# Replacements in a minibinder against a Microbacterium DUF218 domain-containing protein

Target sequence: MILSSLVLSWLWAESVDARASRRWLGRAASMPCTDASSSTLRHAVVVLGYGNTGESANLVNRFRVRAGIRSLDPAADNLLVLCGGPVHSSTSEAVIMQRYARERLGYAGPTVLDTTSRSTRENIAHAIPLIEHADTIAIVSNAPHAEMGREILWHERPDLAAGLVRGAEHRLGEAPVLKILGALRATYAKRTALWRRSSRSITPGPRPPRP

Starting binder: DDDDDDDDREELALLIDSFLSHIFFRVLDFLDDDDDDPSVKFDIVFVAVHVIRFLIPLADNSGGSSRSKIRELVSFLYDFIDDFFKSVARRRRR

Structure prediction before any mutation:
């Protein structure tokens, strides 16, 4: 009884996670890749931050960095963007993730940090100037959170969001507890105003030039 | 009147979201510890998942009169969760 309840929750969460990873993609994600172009595409991978009270990457930080590195395109000119300021620690989430990427995973590719953002909306806002010349963009996190990040980009910069492609955060059977907890939290947020509060920008029209 | 009710509903939603975040951080701490017994990790996940599943429907059904009772319940569950994690931490030291 108890074990089957967790297994059912896990199967449900796998489905939620898979669907979330495919939502709010750009038009480029639905087109076949073509080798006809000989120019190297610019690919940006934006890894969203998660709270950390210490100096070492926690389980979520580590999961997201691994997913971010998996989301790199070996045939592209890649930029890894790590997001997150010092929300719960004196060290920013971005720095914690960079240390993990370099020291534990041996990743030495081009990397830029957003060390000041304190919310998902700010992660995206601060990432925009770093990625606005990219041809393709993968926003990477736990899958429901990445969905929220893509939705934010669509509202803020639909021109850039047209280049959104699927990240590699969803792998069947990977991190089942994170999937269950993430799916539950996303379900809660979507049933309340919290999802809209976090994912939509209420941007007023341009300010008048002068009073 | 209508604005006060919307503000109160949002405050409760934020309270519950804050509690979900608290549970997540506690679960992550225990899962990240290599020394923990798998049965302890199972118990932690089971309790966390079912408390969260219990809380989710409260988002849909919170009328004004029921919100004070929901707040009391959330407070009780917060204490229950903290006591549970303290109990698990004591078992880890043994």
């Amino acid at each position: 009884m108890i074990l089957s309840s967790l297994v059912l929750s896990w199967l449900w969460a796998e489905s939620v996670d898979a669907r979330a990873s495919r939502r709010w993609l750009g038009r480029a994600a639905s087109m076949p890749c073509t080798d006809a172009s000989s120019s190297t595409l610019r690919h940006a991978v934006v890894v969203l931050g998660y709270g950390n009270t210490g100096e070492s990457a926690n389980l979520v930080n580590r999961f997201r960095v691994r997913a971010g590195i998996r989301s790199l395109d070996p045939a592209a000119d890649n930029l890894l963007v790590l997001c997150g300021g010092p929300v719960h620690s004196s060290t920013s989430e971005a720095v914690i993730m960079q240390r993990y990427a370099r020291e534990r995973l041996g990743y030495a590719g081009p990397t830029v940090l957003d060390t000041t953002s304190r919310s998902t909306r700010e992660n995206i806002a601060h990432a925009i100037p770093l990625i606005e010349h990219a041809d393709t963009i993968a926003i990477v996190s736990n899958a429901p959170h990445a969905e929220m990040g893509r939705e934010i980009l669509w509202h803020e910069r639909p021109d850039l969001a047209a280049g959104l492609v699927r990240g590699a955060e969803h792998r069947l059977g990977e991190a089942p507890v994170l999937k269950i907890l993430g799916a539950l939290r996303a379900t809660y947020a979507k049933r309340t105003a919290l999802w809209r509060r976090s994912s939509r920008s209420i941007t007023p029209g341009p300010r008048p030039p002068r009073p | 009147d209508d604005d006060d009710d919307d503000d109160d509903r949002e405050e409760l939603a934020l309270l519950i979201d804050s509690f979900l975040s608290h549970i997540f951080f506690r679960v992550l701490d225990f899962l990240d510890d290599d020394d923990d017994d798998p049965s302890v990790k199972f118990d932690i996940v089971f309790v966390a998942v079912h408390v969260i599943r219990f809380l989710i429907p409260l988002a849909d059904n919170s009328g004004g009169s029921s919100r004070s009772k929901i707040r009391e319940l959330v407070s009780f569950l917060y204490d229950f969760i903290d006591d549970f994690f303290k109990s698990v931490a004591r078992r880890r030291r043994r």

All structures and changes in binding were predicted, not measured.

## D to N at position 17, V to H at 45, F to V at 46

By the model's reckoning, this variant was a far weaker binder than the starting template. Binder D17 had formed a salt bridge with target R185, while V45 had packed against target V177, and F46 against I2 and L6. No reliable pose emerged, and the loss of charge could not be separated from the loss of hydrophobic packing.

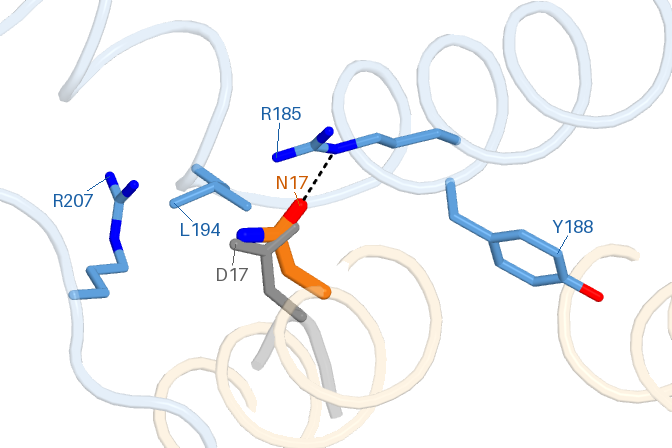
D to N at position 17 near target R185 and L194, with the old side chain gray, the new orange and target residues blue. Dashes in these pictures mark polar contacts in a single prediction; the text counts only contacts that most of the models share.

## D to N at position 32, I to V at 56

With these replacements, the target was predicted to find the binder a much looser partner, with no dependable pose. Neutral N could not keep D32's salt bridge to target R62, and V was shorter than I56, which had rested on target L184, Y188 and R191. Either might have mattered.

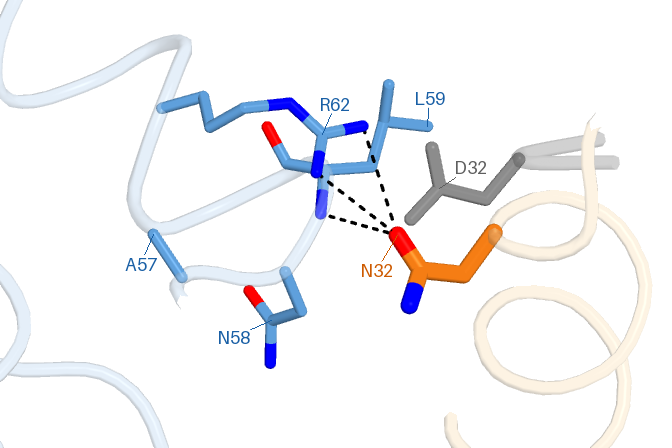
D to N at position 32, near target N58, L59 and R62.

## L to V at position 20

This variant showed essentially unchanged predicted binding. The smaller side chain in the binder's first helix touched target R185 instead of Y188, and binder R53 lost its hydrogen bond to target S5. The template stayed.

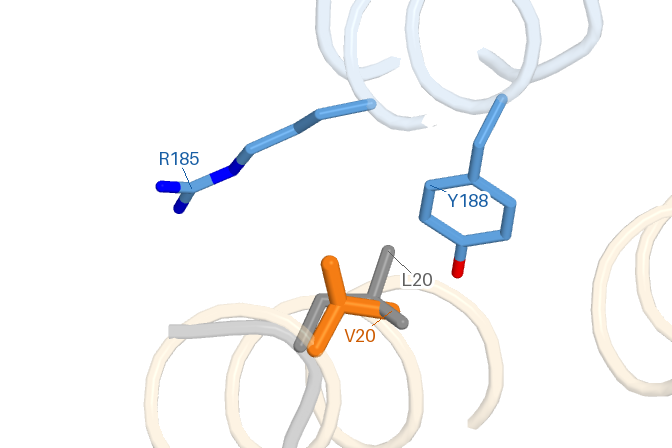
L to V at position 20, near target R185 and Y188.

## E to Q at position 10, L to A at 20, L to Q at 28

Against the template, the computed outcome was strongly negative. Binder E10 had paired with target R197, L20 had met Y188, and L28 had lain against Y50, L59 and V60. The variant could not be placed confidently, and no single replacement could be blamed.

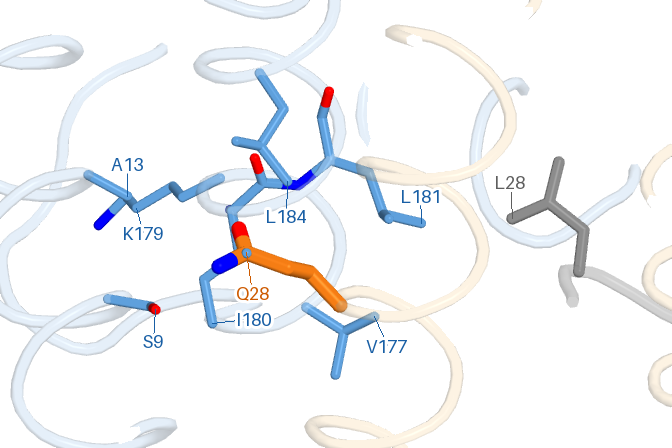
L to Q at position 28, overlaid on the template's pose, with target V177, I180 and L181.

## L to E at position 28

This replacement left the binder predictably stronger in the model, and the variant became the template. E28 kept contact with target L59 and V60, traded Y50 for N58, and hydrogen-bonded to the L59 backbone. Binder F24 also gained target Y50 and V60. Where a target loop meets a helix, backbone groups can be exposed, which may explain why a polar tip helped.

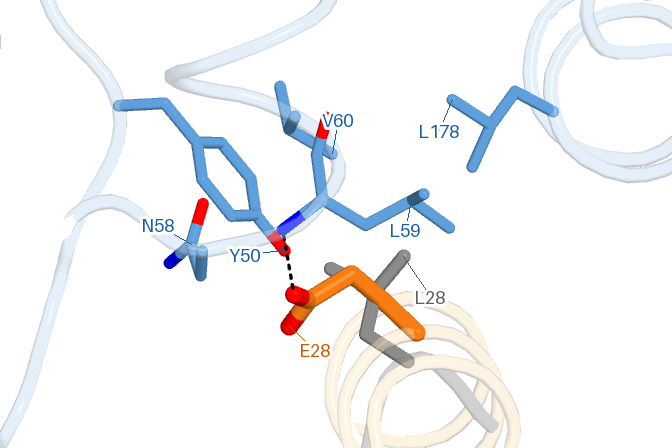
L to E at position 28, near target N58, L59 and V60.

## S to P at position 21

The model judged this variant far weaker than the template and found no convincing pose. Binder S21 had only grazed target R185. Proline lacks the backbone NH that helical hydrogen bonding needs, so it probably disrupted the first helix.

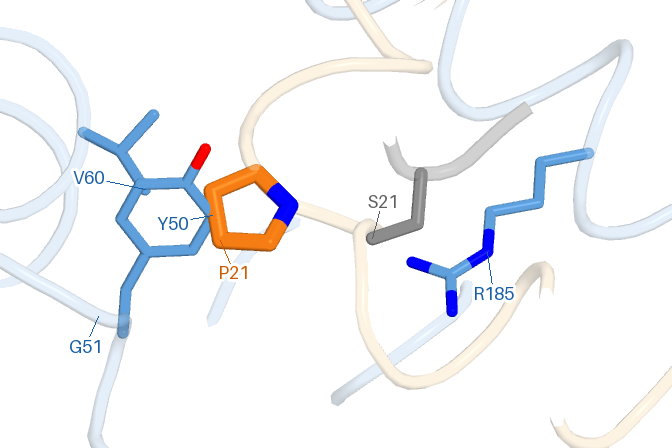
S to P at position 21, overlaid on the template's pose, near target R185.

## E to Q at position 28, F to K at 46, R to H at 53

The target was expected to hold this variant much more loosely, and its pose was uncertain. Besides altering E28, it put a charge where binder F46 had met hydrophobic target I2 and L6, and shortened R53, which had hydrogen-bonded to target S5 and S9. Both were plausible costs, though neither was isolated.

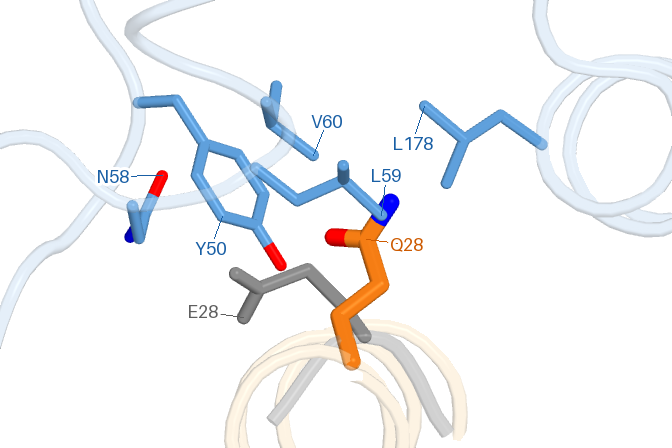
E to Q at position 28, overlaid on the template's pose, near target L59 and V60.

## F to I at position 24, I to M at 52

This variant showed better predicted binding and became the template. Binder I24 gave up F24's contacts with target Y50, V60 and L178, kept L181 and added R185. In the second helix, flexible M52 reached beyond target L184 to L181 and R185, while binder F25 picked up target Y50. Together, the replacements may have fitted this target helix more snugly.

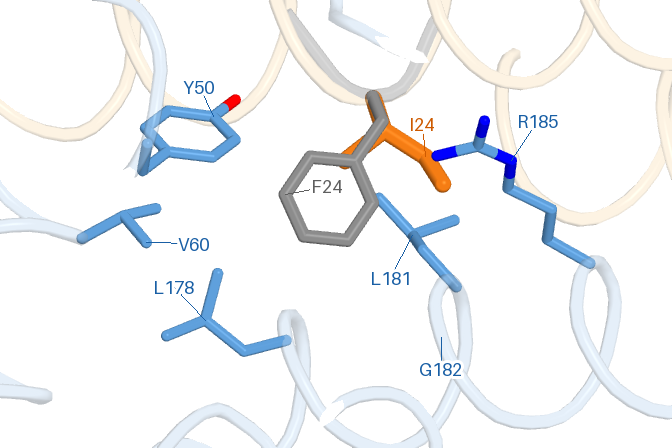
F to I at position 24, near target Y50, L181 and R185.

## I to Y at position 16, E to Y at 28, I to W at 56

The computed effect on binding was sharply negative. Binder Y16 retained target Y188. Y28 spread from V60, by then E28's only partner, to target Y50, L59, L178 and L181, bonding to the L178 backbone. W56 exchanged target Y188 for W12 and T187, and binder M52 lost L181. The added bulk may have disturbed the fit, but the contacts alone did not explain so large a drop.

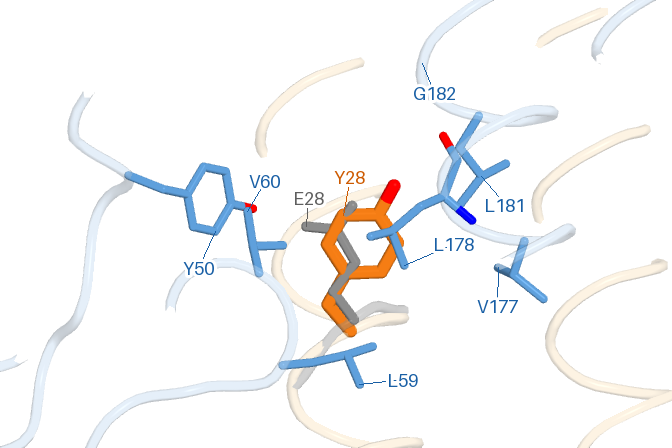
E to Y at position 28, near target Y50, V60 and L178.

## L to F at position 20, E to F at 28

With these swapped in, the binder was predicted to bind much like the template, which was retained. F20 kept target R185 and Y188, while F28 added L59, V177 and L178 to V60. Wider hydrophobic contact brought no net gain.

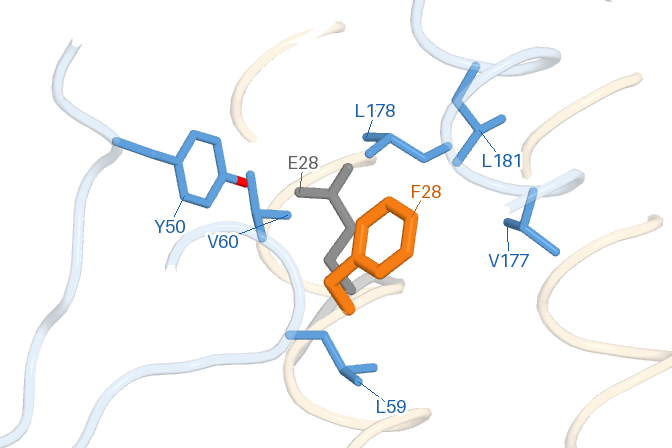
E to F at position 28, near target L59, V177 and L178.

## D to G at position 17

By the model's estimate, this variant was far weaker, with no trustworthy pose. Glycine removed the side chain that had paired with target R185 and touched L194. It also favors helices poorly, so both contact and helix stability may have suffered.

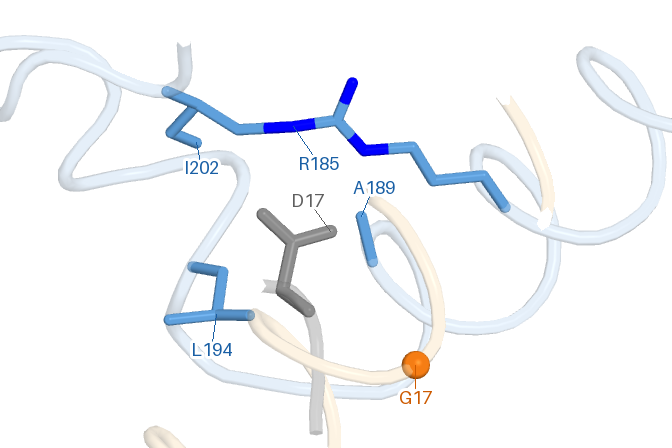
D to G at position 17, overlaid on the template's pose, near target R185 and L194.

## D to G at position 17, I to L at 81

The target was again predicted to find the binder a far looser partner, without a settled pose. Binder I81, in the third helix, had no consistent target contact, and replacing it did not offset the loss of D17.

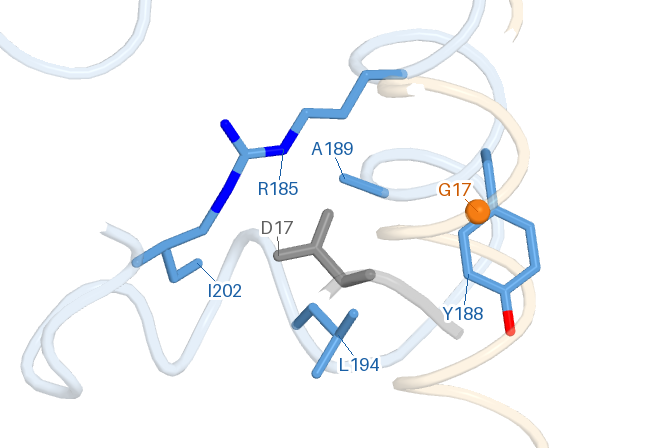
D to G at position 17, overlaid on the template's pose, near target R185, Y188 and L194.

## L to A at position 31, F to L at 46

This variant showed much poorer predicted binding and no reliable placement. Binder L31 had covered target V177, and F46 had covered L6. Shrinking both probably left too little hydrophobic contact, though their shares were unknown.

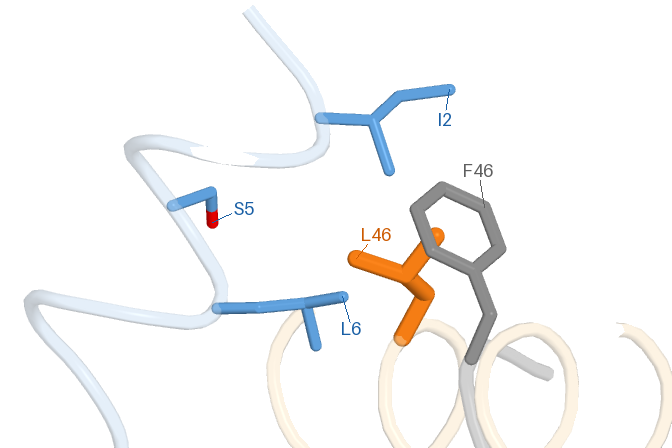
F to L at position 46, near target I2, S5 and L6.

## L to D at position 14, E to Q at 28, S to H at 62

The computed outcome was positive, and this variant became the template. Binder D14 exchanged packing on target L194 for a salt bridge with R197. Q28 added target Y50, N58 and L59, restoring the L59 backbone hydrogen bond, for which its amide could act as donor or acceptor. Binder position 62, in a loop, made no lasting contact before or after. The new polar links plausibly helped, but neither was tested alone.

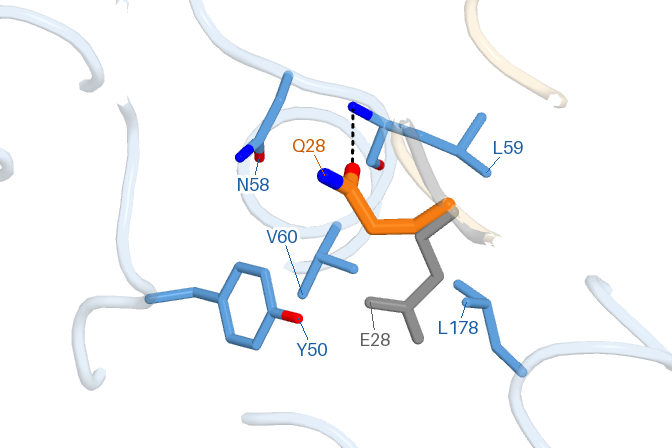
E to Q at position 28, near target Y50, N58 and L59.

## D to A at position 7, S to D at 21, Q to F at 28

These replacements left modelled binding about level with the template, which stayed. Binder position 7 remained without steady contact, and D21 gained a salt bridge to target R185. F28 lost the backbone hydrogen bond but reached target V177, L178 and L181, while binder L31 lost V177. Gains and losses may have cancelled.

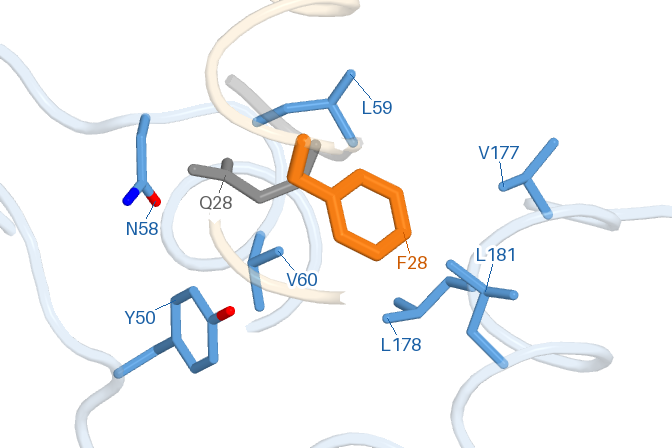
Q to F at position 28, near target L59, V177 and L181.

## The best design and what the target favored

The best design carried D14, I24, Q28, M52 and H62. It was predicted to bind far better than the start, with a confidently modelled interface.

Final sequence: DDDDDDDDREELADLIDSFLSHIIFRVQDFLDDDDDDPSVKFDIVFVAVHVMRFLIPLADNHGGSSRSKIRELVSFLYDFIDDFFKSVARRRRR

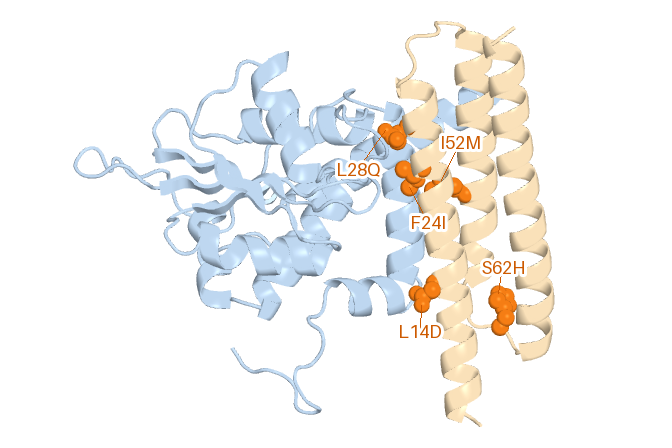
The final complex, with the target pale blue, the binder pale orange and changed side chains as orange spheres.

The predictions favored two binder helices combining hydrophobic packing with acids facing target arginines. Binder D14, D17, D32 and D60 paired with target R197, R185, R62 and R191 respectively; only D17's importance was tested alone.

Hydrophobic binder residues 24, 27, 52 and 56 covered target L181 and L184, and 16, 20 and 56 met Y188. Binder 31 and 45 covered target V177, while 42, 46 and 49 covered L6. Position 20 tolerated different sizes. At 28, the improved variants had E or Q bonding to the target's L59 backbone, though Q also appeared in much weaker combinations.

The predictions argued against glycine at 17 and proline at 21. More tentatively, because the replacements came in groups, they disfavored neutralizing interface acids, shrinking or charging F46, and introducing several large aromatics at once.